The starting design is a 123-residue nanobody (VHH) directed against the sporulation protein YqfC from Sporosarcina. It has no reliably predicted position on its target, so no initial contacts can be assigned. All structures and binding effects described here come from computation rather than experiment.

Target sequence: MKKLFALHPSITIDEFNSVRITGNYQLTTLTEQSVSLQTDDYALTIRGEDVTVLELTEQHVYISIIELTEVSIRHKPAEEKLYES

Starting nanobody: QLQLVESGGGLVQAGGSLRLSCTASGFTLVMGWFRQGPGKEREFVASILTAAGITNYADSVKGRFTISRDNAKNTLYLQMNSLKSEDTAVYYCAAGERLYSLKPEGTSEYDYWGKGTRVTVSS

Computed backbone of the complex, before any changes:
């Protein structure tokens, strides 16, 4: 029986102003108005009024947002990975 | 309600060491140590993101203090080495069930606080 060590990659935005990301990710910024993160293939930025992280593990993050104002998801070209910190 | 209980404070001579402990009664995403010296405002000492183990330190304690956590015991530690008289303070354990920033140094970023444990560093 294989152990499941990795969740399937996903980004889910729920109507209650929450975002759940599964799979490999790295938070890059977090303020009360904004969160930015990277997955293997995407750069994600979320803006709102009361951005907080409610769950944080190696392969899962759950983010709460009040008054969601922007979600930006960009596909990352392979060359951009060389210059990200 | 999450409860935090500190222990390990006491009197120690300058140059000595002391280890503080703080036991949390429930889930935390972030824990930290703050301190308040005589006539001063409460100031940040160190923080740890509990699942990721990422630490952050005030400049005044870098290289002398080490924050760590035993996840099995829900216990936060602060190892304080090379103590100076300036380290004399009441030390407070703080915790949050939400994360507001990646380097949470502000008191408003923590939802729960212990009663504090007194550390006195004598010359």
């Amino acid at each position: 029986m294989k152990k499941l060590f990795a969740l399937h990659p996903s980004i889910t935005i729920d109507e209650f102003n929450s975002v759940r990301i599964t799979g490999n990710y790295q938070l890059t910024t977090l303020t009360e108005q904004s969160v930015s993160l990277q997955t293997d293939d995407y750069a994600l930025t979320i803006r709102g009024e009361d951005v907080t992280v409610l769950e944080l593990t190696e392969q899962h993050v759950y983010i709460s947002i009040i008054e969601l104002t922007e979600v930006s998801i960009r596909h990352k070209p392979a060359e951009e990975k060389l210059y990200e910190s | 309600q999450l409860q935090l209980v500190e222990s390990g404070g006491g009197l120690v001579q300058a140059g000595g060491s002391l280890r503080l402990s703080c036991t949390a009664s429930g889930f935390t995403l972030v824990m930290g140590w703050f301190r308040q010296g005589p006539g001063k405002e409460r100031e940040f000492v160190a923080s740890i993101l509990t699942a990721a183990g990422i630490t952050n330190y005030a400049d005044s304690v870098k290289g002398r203090f080490t924050i760590s956590r035993d996840n099995a015991k829900n216990t936060l530690y602060l190892q304080m080495n090379s103590l100076k008289s300036e380290d004399t303070a009441v030390y407070y354990c703080a915790a949050g069930e939400r994360l507001y920033s990646l380097k949470p140094e502000g008191t408003s970023e923590y939802d729960y606080w212990g009663k504090g444990t007194r550390v006195t560093v004598s010359s």

Residues are numbered sequentially along each chain, not by an antibody scheme, and belong to the nanobody unless marked as the target's. Each variant is made from, and compared with, the best design so far, called the incumbent.

## Variant 1: Arg98Asn

Arg98Asn, in the third binding loop (CDR3), lowers predicted affinity. A long, positively charged side chain becomes a short, neutral amide, but neither design is placed reliably enough for contacts to explain the loss.

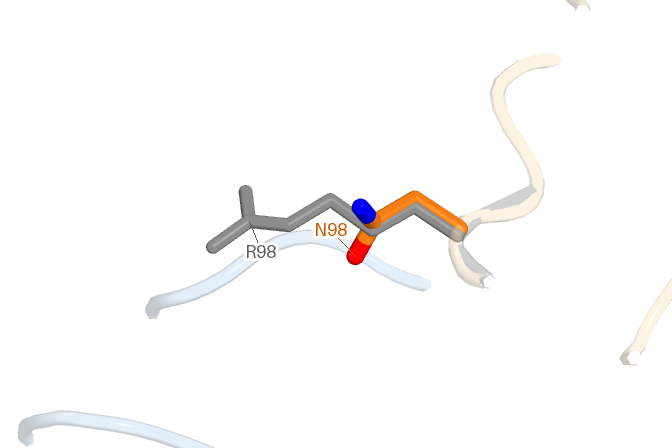
Arg98Asn, with the old binder overlaid on the new pose and no target residue near enough to draw; close-ups show old side chains in gray, new ones in orange and target residues in blue. These views use one predicted model apiece and draw its polar contacts as dashes; the text counts only contacts that most of the models share.

## Variant 2: Leu99Trp

The neighbouring mutation Leu99Trp is predicted to destabilize the complex. The bulky indole may be harder to accommodate than leucine, although the nanobody's position remains too uncertain to tell.

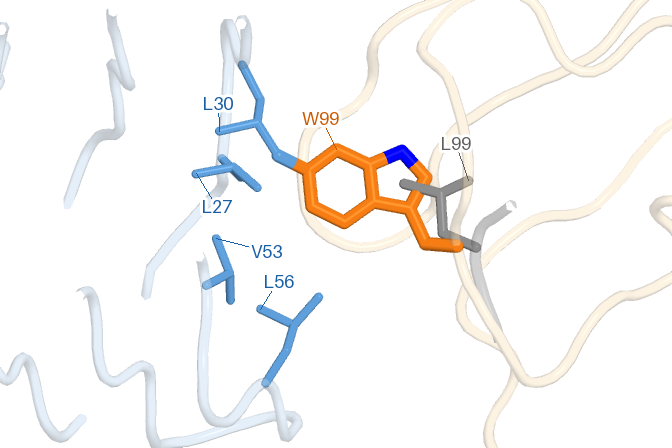
Leu99Trp, with the old binder overlaid on the new pose, beside target Leu27, Leu30, Val53 and Leu56.

## Variant 3: Leu99Phe

With Leu99Phe, the nanobody is predicted to bind worse. There are again no dependable contacts to interpret, but two losses with aromatic rings suggest that this position prefers the smaller, aliphatic leucine. The starting design remains the incumbent.

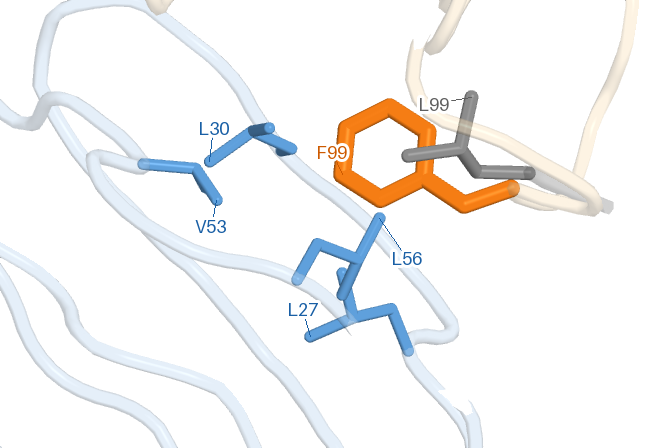
Leu99Phe, with the old binder overlaid on the new pose, beside target Leu27, Leu30, Val53 and Leu56.

## Variant 4: Tyr100Arg

Predicted affinity is higher with Tyr100Arg, also in CDR3. The nanobody now adopts a defined position, with Arg100 resting against target Thr52. Arginine's flexible stem may fit there better than a rigid ring, and its charge may complement the nearby target Glu32 and Asp50, although no salt bridge is established. This variant becomes the incumbent.

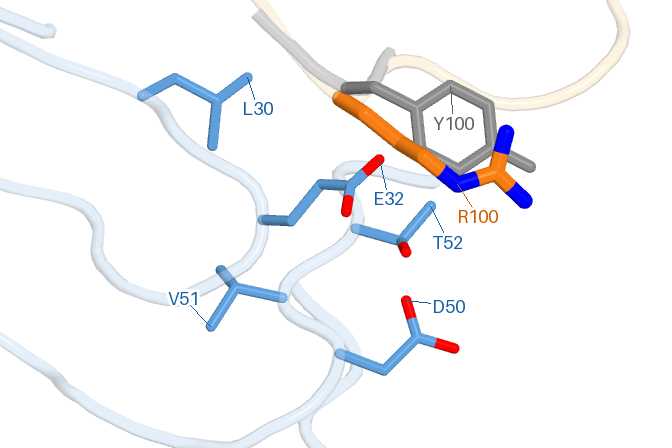
Tyr100Arg with target Leu30, Glu32, Asp50, Val51 and Thr52.

## Variant 5: Leu49Ile

Leu49Ile, in the second binding loop (CDR2), is predicted to stabilize the complex and is carried forward. Both isomers only graze target Leu56, so the contacts do not explain the gain. Isoleucine branches closer to the backbone and might steady the loop.

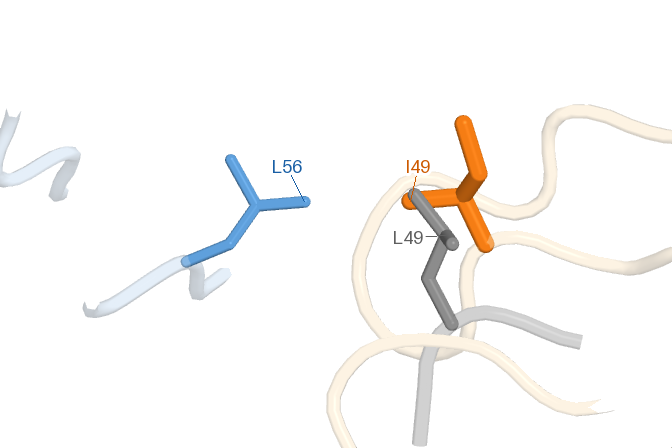
Leu49Ile beside target Leu56.

## Variant 6: Leu102Val

The CDR3 mutation Leu102Val gives much lower predicted affinity. Leucine lies against four consecutive residues of a target strand, Leu27, Thr28, Thr29 and Leu30, whereas valine reaches only target Leu27 and Thr29. Both side chains are hydrophobic, so the loss probably reflects valine's shorter reach. Leu102 is retained.

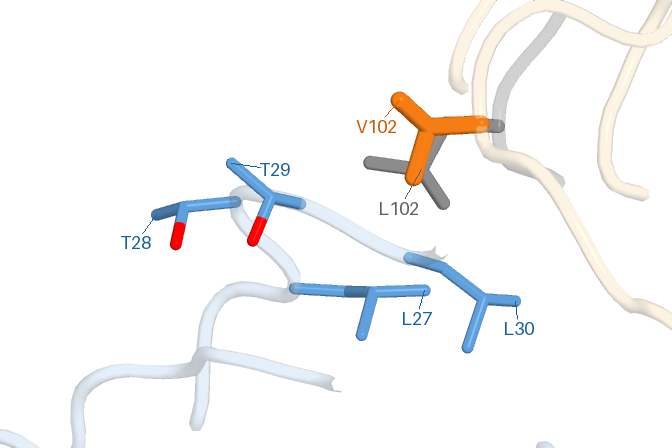
Leu102Val with target Leu27, Thr28, Thr29 and Leu30.

## Variant 7: Ala52Gln

A nanobody carrying Ala52Gln in CDR2 is predicted to bind better. Alanine makes only glancing contact with target Leu56, while glutamine packs against target Gln26 and forms a hydrogen bond to the backbone of target Leu27. The gain plausibly comes from an amide that reaches a main-chain partner, something a methyl group cannot do. The mutation joins the incumbent.

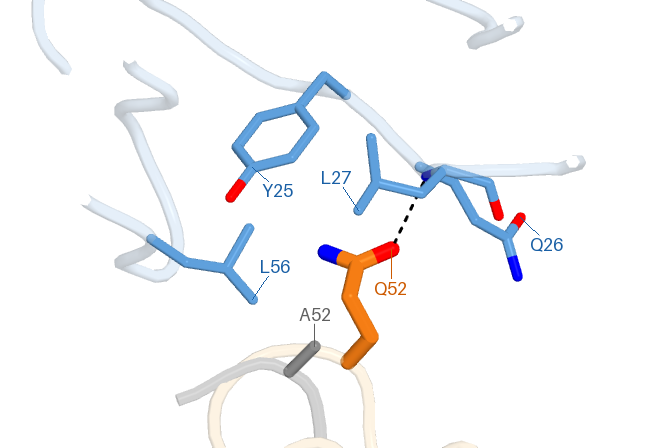
Ala52Gln with target Tyr25, Gln26, Leu27 and Leu56.

## Variant 8: Ile49Phe

Ile49Phe is predicted to destabilize the complex strongly. The ring presses on target Leu56, which isoleucine merely brushes, but Gln52 loses its hydrogen bond to the backbone of target Leu27. The added bulk may displace CDR2, gaining local packing at the cost of a more valuable polar contact. Ile49 stays.

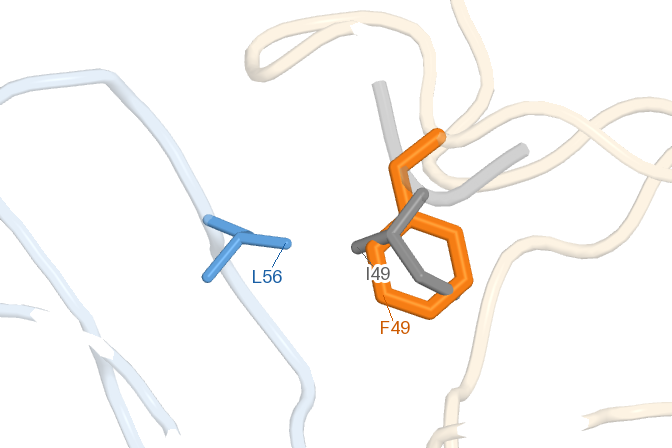
Ile49Phe beside target Leu56.

## Variant 9: Thr50Ser/Ser101Thr

Thr50Ser/Ser101Thr, which removes a methyl group from CDR2 and adds one to CDR3, raises predicted affinity. Position 50 has no persistent target contact in either form, and position 101 stays in marginal contact with target Leu30. Elsewhere, Gln52 gains a hydrogen bond to the backbone of target Tyr25 and packing against target Leu27. The benefit therefore seems indirect, and it cannot be assigned to either mutation alone. Both are carried forward.

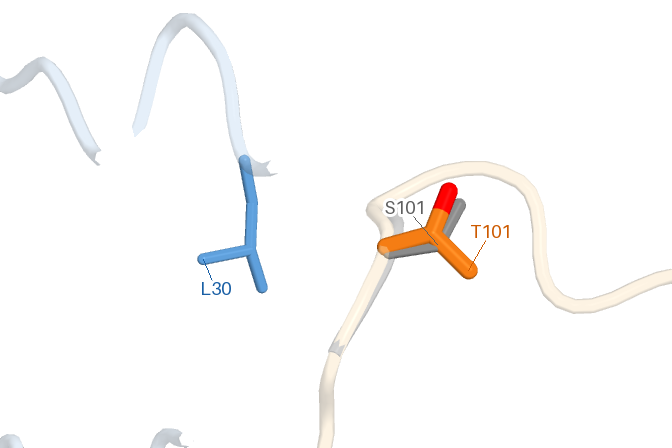
Ser101Thr beside target Leu30.

## Variant 10: Gln52Glu

Predicted affinity is far lower with Gln52Glu. In the incumbent, glutamine packs against target Tyr25, Gln26 and Leu27. It also hydrogen-bonds to the backbones of target Tyr25 and Leu27, and to target Gln26 through both its side chain and its own backbone. Glutamate replaces this network with a hydrogen bond to target Tyr25 and packing against target Leu56.

The two side chains are nearly the same shape, but a carboxylate cannot donate hydrogen bonds and is costly to withdraw from water. Either property could account for the loss, and Gln52 is kept.

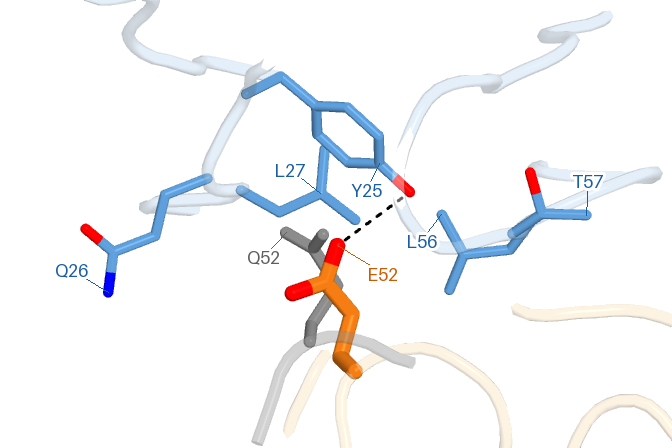
Gln52Glu with target Tyr25, Gln26, Leu27, Leu56 and Thr57.

## Variant 11: Glu97Val

Glu97Val, early in CDR3, leaves predicted affinity essentially unchanged. Glutamate skims target Val53 and Leu54, and valine skims only the latter. The position seems too peripheral for a hydrophobic replacement to help, and the incumbent stands.

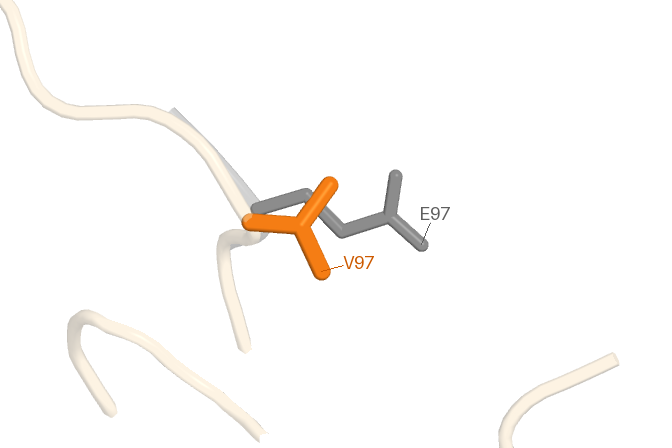
Glu97Val, with no target residue close enough to draw.

## Variant 12: Thr28Asp

With Thr28Asp, in the first binding loop (CDR1), the nanobody is predicted to bind about as well as before. Neither residue maintains contact with the target, so the new charge probably faces solvent. The mutation is not adopted.

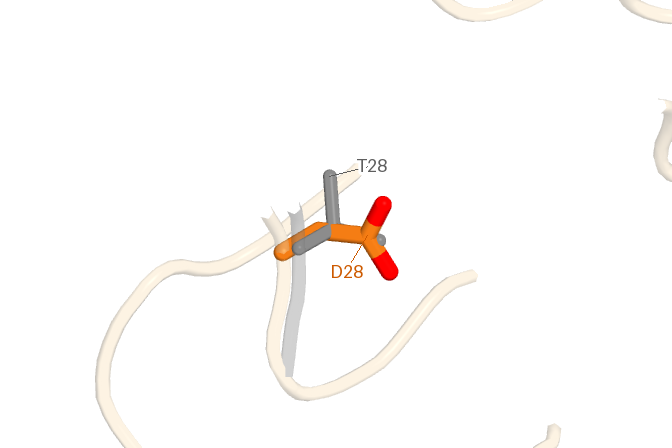
Thr28Asp on the nanobody, with no target residue in drawing range.

## Variant 13: Glu109Asp

Glu109Asp has no appreciable effect on the predicted stability of the complex. It shortens an acidic side chain late in CDR3, where neither form engages the target consistently. The incumbent keeps Glu109.

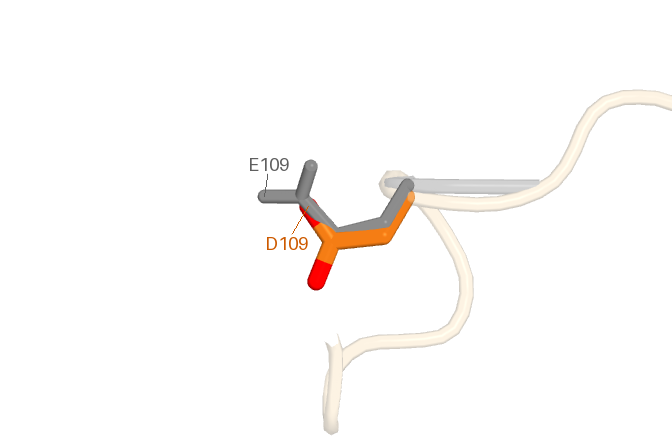
Glu109Asp, with no target residue near enough to show.

## Variant 14: Ile54Pro

The CDR2 variant Ile54Pro is predicted to bind much worse and is discarded. Isoleucine lightly touches target Gln26 and Leu27, while proline makes no lasting contact. Ala51 also loses its packing against target Leu56 and Thr57, and Gln52 its hydrogen bond to the backbone of target Tyr25. Proline restricts the backbone and lacks an amide hydrogen, so it may distort the loop. New packing between Leu99 and target Val53 evidently does not compensate.

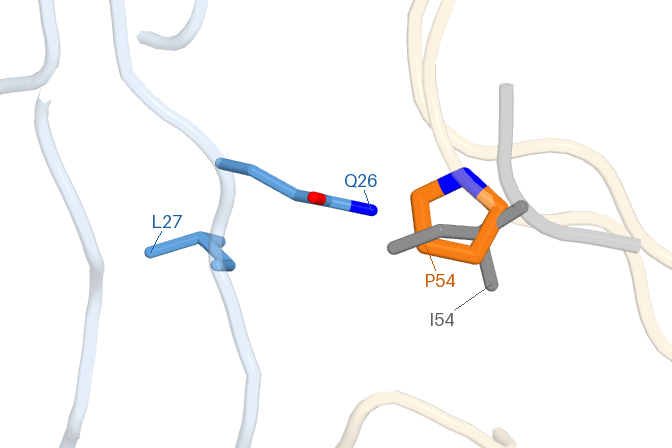
Ile54Pro with target Gln26 and Leu27.

## Variant 15: Ile54Thr

Ile54Thr lowers predicted affinity. The light contacts with target Gln26 and Leu27 again disappear, and Gln52 no longer packs against target Tyr25 or bonds to its backbone. Since threonine lacks proline's constraint, the two results suggest that isoleucine's hydrophobic side chain itself helps to position Gln52. Ile54 remains.

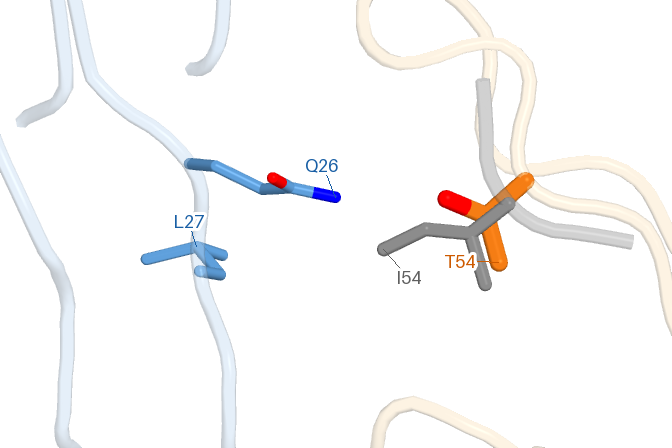
Ile54Thr with target Gln26 and Leu27.

## Variant 16: Thr28Ser/Arg98Lys

Predicted affinity is about the same with Thr28Ser/Arg98Lys. Nanobody position 28 still has no regular partner on the target, and lysine lies against target Thr52 as arginine does. Either long, basic side chain seems to serve at position 98, although the two mutations are not tested separately. Neither is carried forward.

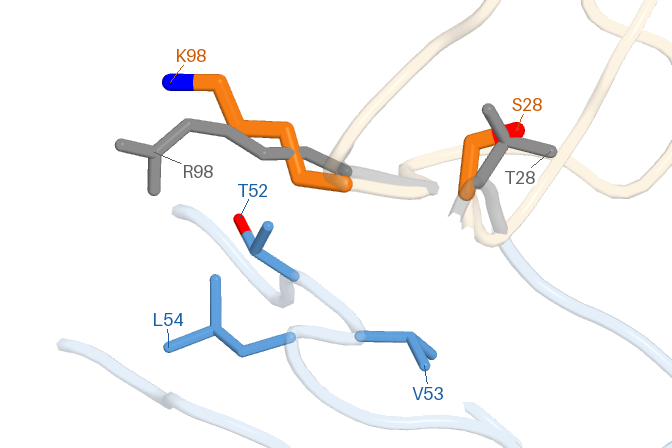
Arg98Lys and Thr28Ser, with target Thr52, Val53 and Leu54.

## Variant 17: Gln52Trp

Gln52Trp is predicted to destabilize the complex. Tryptophan spreads over target Tyr25, Gln26, Leu27, Leu56 and Glu58, and its backbone forms a hydrogen bond to target Glu58. However, glutamine's hydrogen bonds are gone, and Leu102 loses its packing against target Leu27 and Thr28. Broader coverage apparently cannot offset these losses, so the incumbent is unchanged.

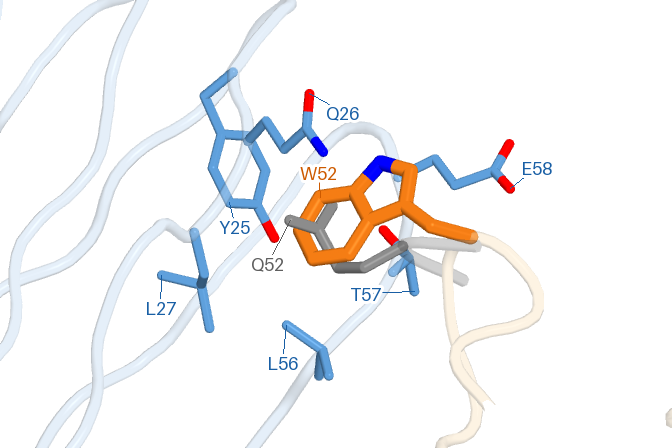
Gln52Trp with target Tyr25, Gln26, Leu27, Leu56, Thr57 and Glu58.

## The final design and what the target favors

The best design is variant 9, which differs from the start by Leu49Ile/Thr50Ser/Ala52Gln/Tyr100Arg/Ser101Thr. It is predicted to bind far better than the starting nanobody, and its interface is modelled with confidence.

Final nanobody: QLQLVESGGGLVQAGGSLRLSCTASGFTLVMGWFRQGPGKEREFVASIISAQGITNYADSVKGRFTISRDNAKNTLYLQMNSLKSEDTAVYYCAAGERLRTLKPEGTSEYDYWGKGTRVTVSS

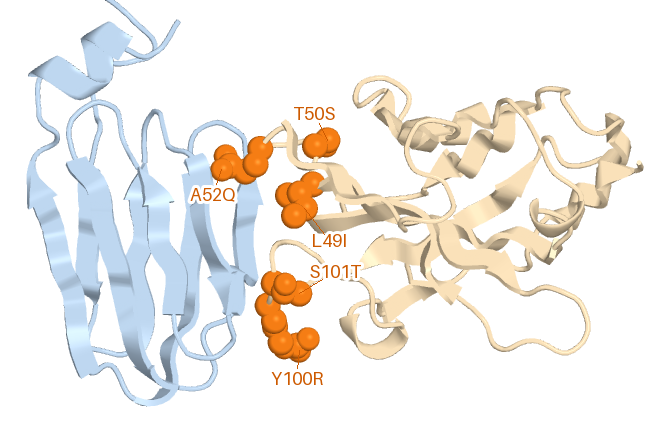
The final complex, with the target in pale blue, the nanobody in pale orange and side chains that differ from the start as orange spheres.

The predictions favor a binder that spans two mostly β-strand segments, target Tyr25 to Glu32 and target Val51 to Glu58. On the first, position 52 is best served by glutamine, a neutral amide able to bond to the target backbone, and position 102 by a hydrophobic side chain with leucine's reach. On the second, Leu29 covers target Leu54, Glu55 and Leu56, while Ala51 meets target Leu56, Thr57 and Glu58, although neither position is tested by mutation.

Leu99 links the segments, packing against target Leu30 and sharing a backbone-to-backbone hydrogen bond with target Val53. On either side, long basic residues suit the surface around target Thr52: arginine or probably lysine at 98, and arginine at 100. Isoleucine is favored at 49 and 54 despite little direct contact, as is the pair Ser50 and Thr101, whereas nanobody positions 28, 97 and 109 tolerate the mutations tried.

The predictions argue against aromatic rings at 49, 52 and, less certainly, 99. They also disfavor a carboxylate at 52, proline or threonine at 54, asparagine at 98 and valine at 102. Above all, they favor preserving the hydrogen bonds of Gln52 and the packing of Leu102 over adding bulk to gain contact.